A Minibinder Against a Nocardioides Cyclodehydratase Domain Protein

The starting design was a helical minibinder of 91 residues, modelled against a bacteriocin biosynthesis cyclodehydratase domain-containing protein from Nocardioides. All structures and binding outcomes described here were predicted by computation, and none was measured.

Target sequence: MSTRYRIRPGYVAVRRDETRLQIGIDPPRRAIVQDGVEVRRLLTDLAAGQAVEPDHLPGRHAMQQLGNAGLLMEADGGEPPPRVGFDGPPALLSAARALIGPAPATSGAPDIVVLLSDGPLDRERADEMVREGRAHLVVESGPDTWTVGPLVVPGVTACLRCLDATLAEEDERRAVVVSQLVGNEVPSDALLQSLALSWAVRDARTYLAGRTPASWSASVILTRDDAPTVRPWLRHPYCGCAWDLIASAGTATGEPA

Starting binder sequence: SEEERELKKIEKMTPEELLNLVKKDKELKRLFWDIIGKAPFGPNGERLSIEEFKKVTLREIKKSKLSKVQELVMRRLFKAFEKKLKEYEKR

Predicted starting complex, target first:
Amino acid sequence: MSTRYRIRPGYVAVRRDETRLQIGIDPPRRAIVQDGVEVRRLLTDLAAGQAVEPDHLPGRHAMQQLGNAGLLMEADGGEPPPRVGFDGPPALLSAARALIGPAPATSGAPDIVVLLSDGPLDRERADEMVREGRAHLVVESGPDTWTVGPLVVPGVTACLRCLDATLAEEDERRAVVVSQLVGNEVPSDALLQSLALSWAVRDARTYLAGRTPASWSASVILTRDDAPTVRPWLRHPYCGCAWDLIASAGTATGEPA
Amino acid sequence: SEEERELKKIEKMTPEELLNLVKKDKELKRLFWDIIGKAPFGPNGERLSIEEFKKVTLREIKKSKLSKVQELVMRRLFKAFEKKLKEYEKR
């Protein structure tokens, strides 16, 4: 019945010197512990995910040092990984699968859907997610860029139509151009594609872990040669997804009730 | 009639109360999004003027064969939305 612990995946203990062992190389994920029979047994048990809280002082000290370095995890957390769904052309689905390994085969509806698109996303695909109240992450390829985002939580973040409305203020004909490009074949740079898909999976997982990803109500723009840029978006009054905000008063500005 | 009583209740509701009805009813939520909520864009993605958006919306309401209650809800919400769009465009 005791909580079981494991060492953070990818970390192993090595000899630092005649009296000490080391886990990790550089701070912050580095622990230096006293060597000894009890500590070596503990580290073996941690590597197997079988360690329990030690009842001896050397082990308790080592556990504290590991915990302080973020190297200690509960082995029996038991929670299934959050489910990320994918929707898109078969080639992009295959590429995403190759990056993340086998998907969970069964279990109910996904907690977030990554909408993959060659070129501009057909807006109806995002509209379906909004109708269902389902979190989704838009991923679009372009000739020179890939865009990861927005990650949309309906009723909370900007949706793709909010982006369209905002961008129409800059170019009122933009949406007409975009609609004509839906379904147009876009040449793929394999390296940039891999970067964008990896970014998308990471952001979806970050969201499901309860943290704020870079694409939260924002577009992450990836190019071959430059650092990524991030453009945040606000919900737009022209979009019906913001209607509840307007009717509720005050929340459009971010002010407290 | 029962329909007449419901219509009288709807006529007295604020836009916020009407949106709460929409949130509780899957069909009203779908109708709201499809008819009003997708922002004022035409079938080719062109941004519509408020006048063009009104024409398209009224056509969609008629085409959708809504019940009298559904139609009143949609017309009332559209009127409130149109007012907000006009206020936004004056900025």

The binder sat mainly on its third and fifth helices. On helix 3, Trp33 lay between the target helix bearing Asp127 and Arg131 and the target loop around Gly240, while Asp34 formed a salt bridge with that arginine. On helix 5, Phe81, Leu85, Tyr88 and Glu89 gathered around target Tyr238. Target Trp243 met several nonpolar binder residues, including Leu19 and Phe32. Each candidate was made from the best design so far, called the incumbent, and compared with it.

1. K84V presumably made the binder superior to the starting design in binding the target. Binder Lys84, on helix 5, had rested against target Ile246, and valine kept that contact. A compact hydrocarbon side chain may have suited this nonpolar neighbour better than a flexible, charged one. The candidate became the incumbent.

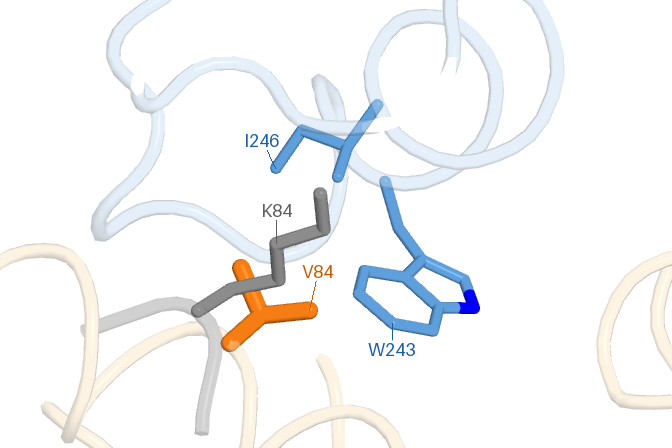
K84V beside target Trp243 and Ile246, with the old side chain in gray, the new one in orange and target residues in blue. Dashes in these pictures mark polar contacts in a single prediction; the description keeps to bonds found in a majority of the models.

2. The L19V candidate was built from the incumbent and was predicted to be much the weaker binder. Binder Leu19, on helix 2, lay against target Trp243; valine touched both that residue and target Ala247. The contacts alone did not explain the loss, although the shorter, beta-branched valine may have fitted the ring or the helix less well. Leucine was retained.

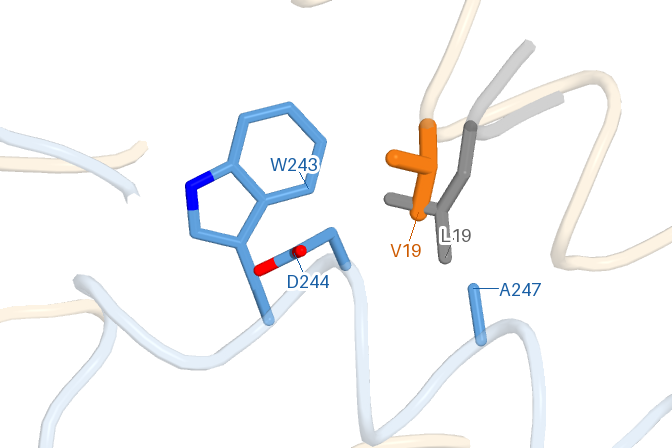
L19V with target Trp243, Asp244 and Ala247.

3. Against the target, the E89V candidate performed far worse than the incumbent in the prediction. Binder Glu89, near the end of helix 5, only grazed target Tyr238 in the incumbent, though it had formed a hydrogen bond to it in the starting design. With valine, the binder could not be placed reliably. Loss of a hydrogen-bond acceptor was one possible cause, and the mutation was dropped.

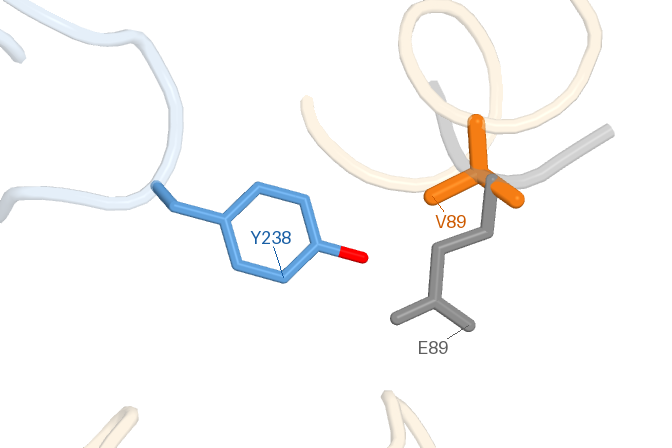
E89V beside target Tyr238.

4. Against the incumbent, P15I with F32Y likely won on predicted binding, and by a wide margin. Binder Pro15, on helix 2, had made no consistent target contact, whereas isoleucine reached target Ile246, Ala247 and Gly250. On helix 3, Tyr32 preserved the phenylalanine's contact with target Trp243 and added a hydrogen bond to the backbone of target Gly240. Next door, binder Trp33 gained a hydrogen bond to target Asp127. Both the wider nonpolar coverage and the new polar bonds plausibly helped, but neither mutation could be credited alone. Both were carried forward.

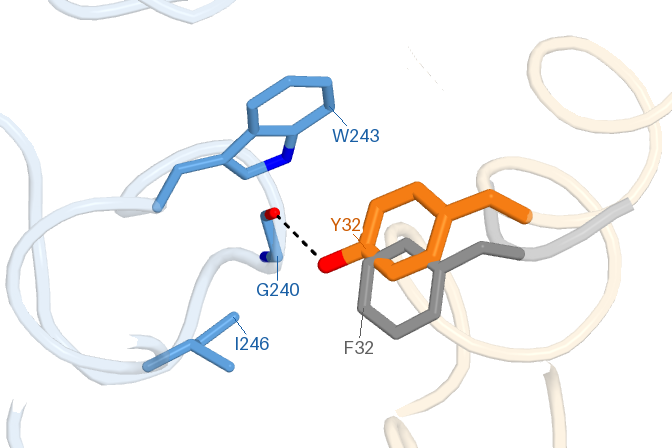
F32Y with target Gly240, Trp243 and Ile246.

5. In terms of modelled binding, F53W made the binder far inferior to the incumbent. Neither side chain at this helix 4 position held a lasting contact with the target. Elsewhere, binder Lys29 lost its packing against target Arg131, and binder Asn44 parted from target Val176. The larger ring may have disturbed the binder's own fold and shifted the interface indirectly. Phenylalanine stayed.

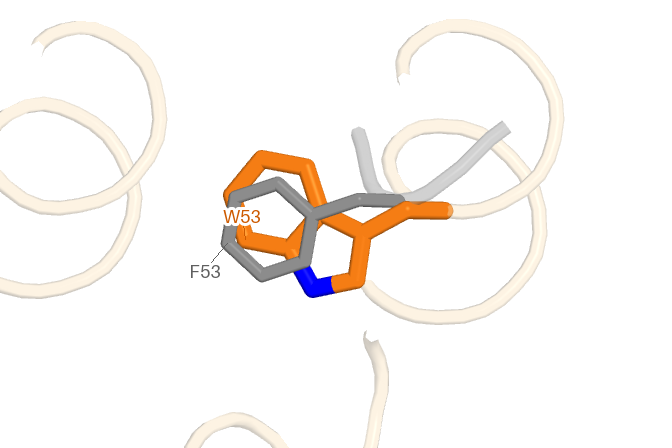
F53W, with no target residue near enough to be drawn.

6. The candidate carrying L85M and Y88V was computed to be a far weaker binder than the incumbent from which it was built. On helix 5, Leu85 had leaned on target Tyr238, while Tyr88 had lain across target His236, Pro237 and Tyr238 and formed hydrogen bonds to target Glu169 and His236. The candidate yielded no dependable bound arrangement. Valine lacks both the ring and the hydroxyl, which suggested a cause, though the methionine may have contributed. Neither was kept.

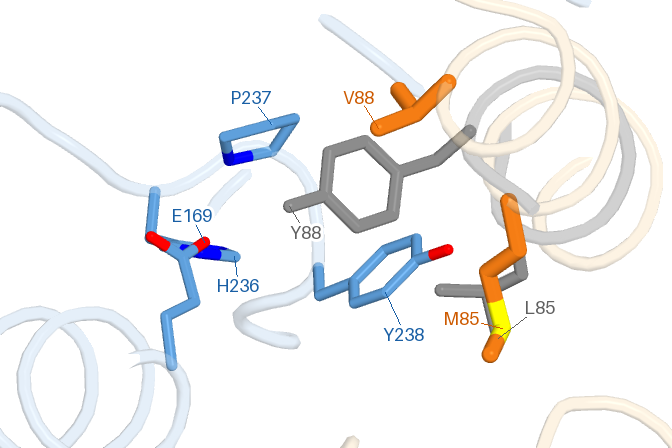
Y88V and L85M with target Glu169, His236, Pro237 and Tyr238.

7. Against the target, the K23E candidate performed on par with the incumbent in the model. Lysine and glutamate at this helix 2 position both touched target Trp243. Tolerance of the charge reversal suggested that the contact relied on the methylene groups common to both. The incumbent stood.

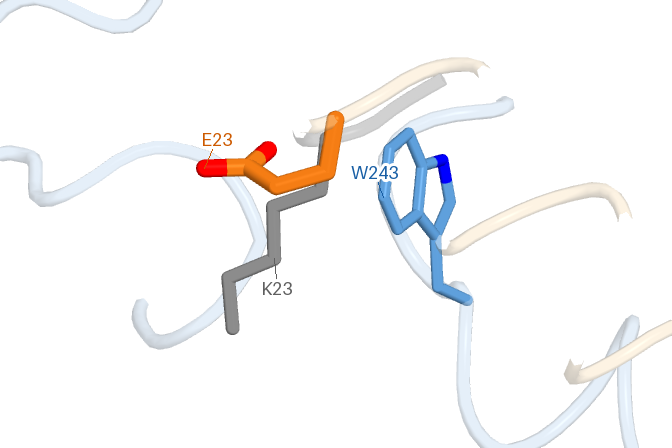
K23E beside target Trp243.

8. F81A with V84K likely lost heavily to the incumbent on predicted binding. On helix 5, Phe81 had covered target Tyr238, Cys239, Gly240 and Ile246; alanine met only target Trp243. Binder Val84 had fitted against target Pro237, Leu245 and Ile246, of which lysine retained only the last. Contacts around target Trp243 also rearranged, with binder Leu19 losing its hold. Undoing the earlier valine gain and removing a large ring probably both cost packing, in unknown proportions. The pair was discarded.

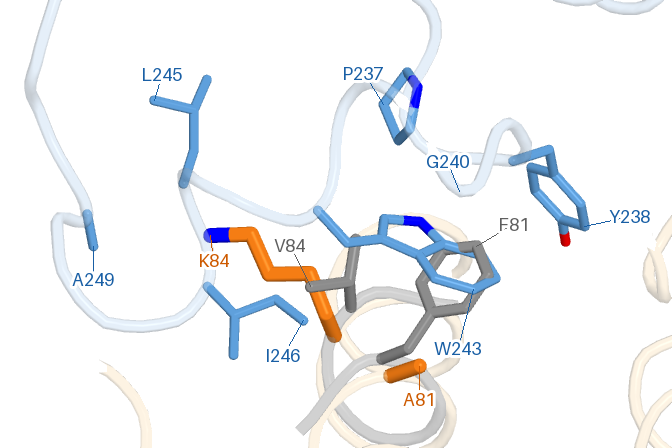
V84K and F81A with target residues including Pro237, Tyr238, Trp243, Leu245 and Ile246.

9. I15K with K23V presumably left the binder far inferior to the incumbent in modelled binding. On helix 2, Ile15 had covered target Ile246, Ala247 and Gly250, and Lys23 had touched target Trp243. The candidate's position on the target was too uncertain to assign new contacts. Burying a charge on a nonpolar patch is costly, so Lys15 was a reasonable suspect, but Val23 could not be excluded. Both were set aside.

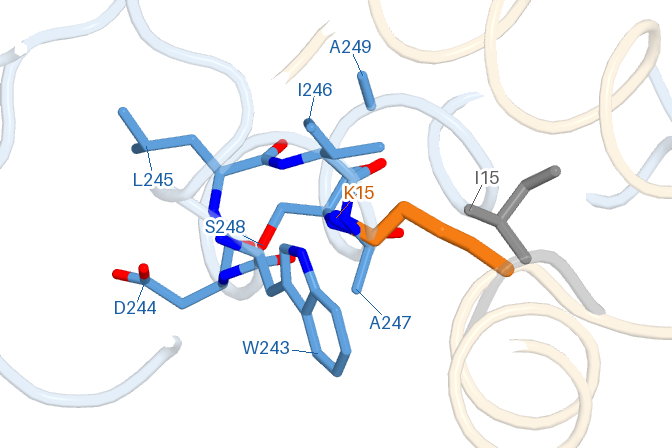
I15K, with the candidate laid onto the earlier design's pose, beside target residues Trp243 through Ala249.

10. Built from the incumbent, the candidate with E16L and Y88M was expected to be the weaker binder by far. Binder Glu16, on helix 2, had only brushed target Ala247, and leucine remained similarly peripheral. Binder Met88 kept contact with target Pro237 but lost the tyrosine's hydrogen bonds and its packing on target His236 and Tyr238. A new salt bridge joined binder Lys23 to target Asp244, while binder Ile15 and Leu19 slipped off target Ile246. The missing tyrosine seemed the likelier cause, although it was not isolated. The incumbent remained.

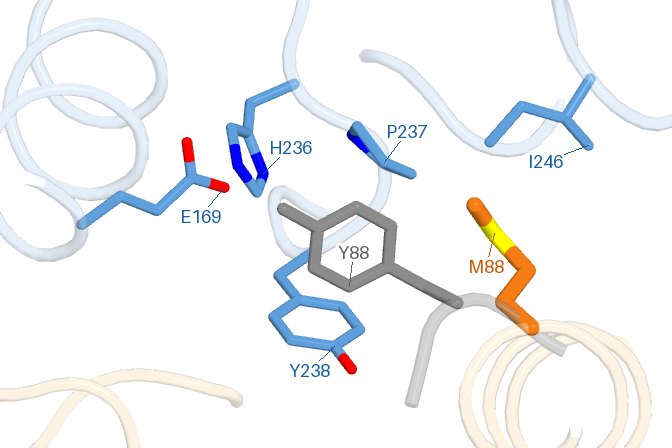
Y88M with target Glu169, His236, Pro237, Tyr238 and Ile246.

11. The candidate combining Y32F and W33Y performed far worse against the target than the incumbent, as computed. On helix 3, Tyr32 had formed a hydrogen bond to the backbone of target Gly240. Binder Trp33 had formed another to target Asp127 while nestling among target Val130, Arg131, Arg161 and Cys239 through Cys241. No trustworthy complex emerged for the candidate. Phenylalanine lacks the bonding hydroxyl, and tyrosine may have filled the indole's site poorly; either could have mattered. Neither was adopted.

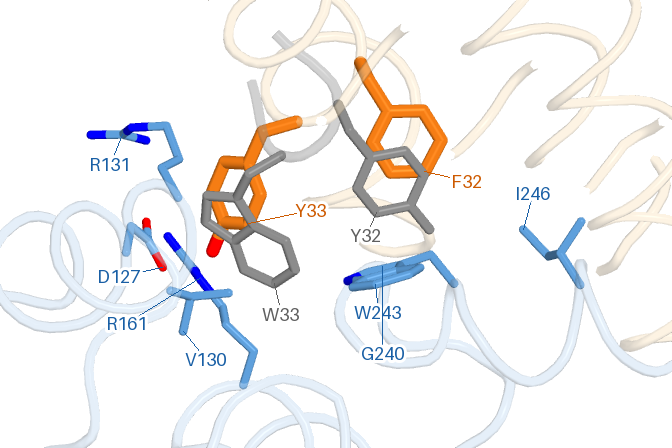
W33Y and Y32F with target residues including Asp127, Val130, Arg131, Gly240 and Trp243.

12. Against the incumbent, K29H with Y88F likely lost on predicted binding by a large margin. On helix 3, Lys29 had rested on target Arg131 and Glu132, whereas histidine formed a hydrogen bond to the arginine's backbone. Binder Phe88 preserved the ring contacts but lost the hydrogen bonds to target Glu169 and His236, and the contacts of binder Phe41 also shifted. This suggested that the tyrosine hydroxyl mattered, with the histidine's share unresolved. The pair was dropped.

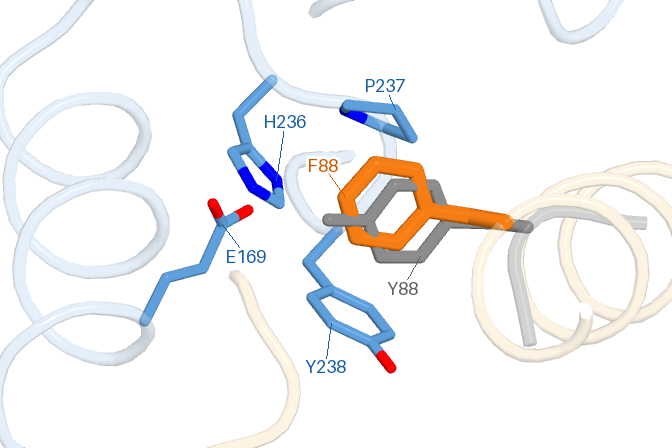
Y88F with target Glu169, His236, Pro237 and Tyr238.

13. K29R with A39G presumably made the binder superior to the incumbent in modelled binding. Where binder Lys29 had merely packed, arginine formed hydrogen bonds to the backbone of target Arg131 and Glu132 and reached target Gly133. In the loop after helix 3, Ala39 had lacked a stable contact, and glycine just skimmed target Tyr238. The guanidinium group, a good donor to backbone carbonyls, offered one explanation; greater loop freedom offered another. Both mutations entered the incumbent.

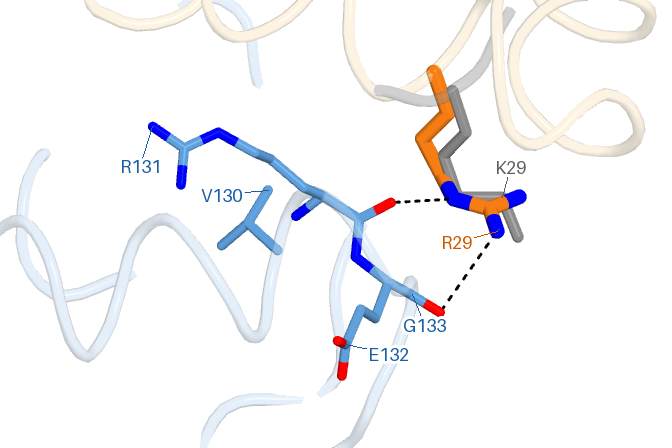
K29R with target Val130, Arg131, Glu132 and Gly133.

14. The candidate with E16D and E89D was built from the incumbent and was predicted to be neither stronger nor weaker. Binder Asp16 grazed target Ala247 as glutamate had, and binder Asp89 kept both the hydrogen bond and the packing with target Tyr238. The shorter acids apparently served equally well. The incumbent was unchanged.

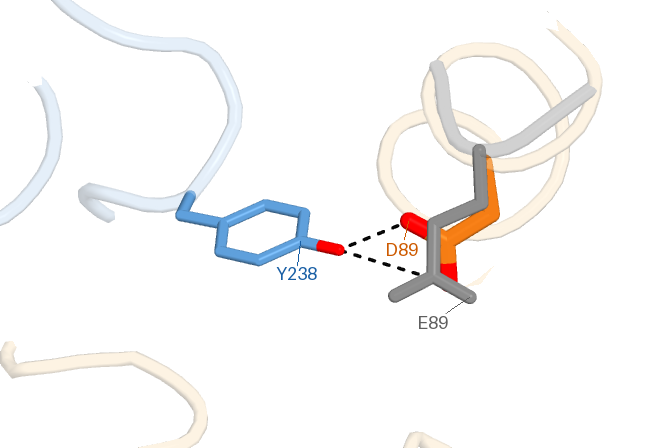
E89D beside target Tyr238.

The best design overall was candidate 13, which carried P15I, K29R, F32Y, A39G and K84V. It was predicted to bind far better than the starting design, and its interface was modelled with confidence.

Final binder sequence: SEEERELKKIEKMTIEELLNLVKKDKELRRLYWDIIGKGPFGPNGERLSIEEFKKVTLREIKKSKLSKVQELVMRRLFKAFEKVLKEYEKR

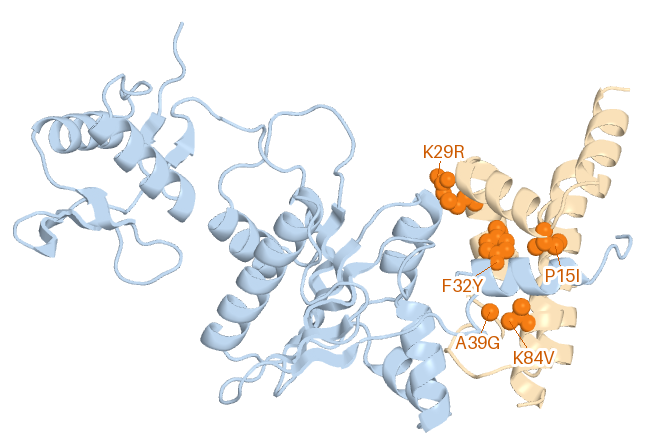
The whole final complex, with the target in pale blue, the binder in pale orange and the side chains that differ from the start as orange spheres.

The predictions favored a binder that engaged three neighbouring surfaces. Along the target helix bearing Trp243 and Ile246, they favored nonpolar side chains: isoleucine at binder position 15, leucine at 19 and valine at 84. Around the target loop from His236 to Gly240, they favored binder Phe81 and Leu85 for packing, tyrosines at 32 and 88 for both packing and hydrogen bonds, and an acid of either length at 89. Beside target Asp127 and Arg131, they favored tryptophan at binder position 33 and arginine at 29, the latter tested only with glycine at 39.

The changes to avoid were valine at binder position 19 or 89 and tryptophan at 53, away from the interface. On the less certain evidence of paired mutations, the predictions also disfavored a positive charge at 15, smaller side chains at 33 or 81, and loss of the tyrosine hydroxyl at 32 or 88.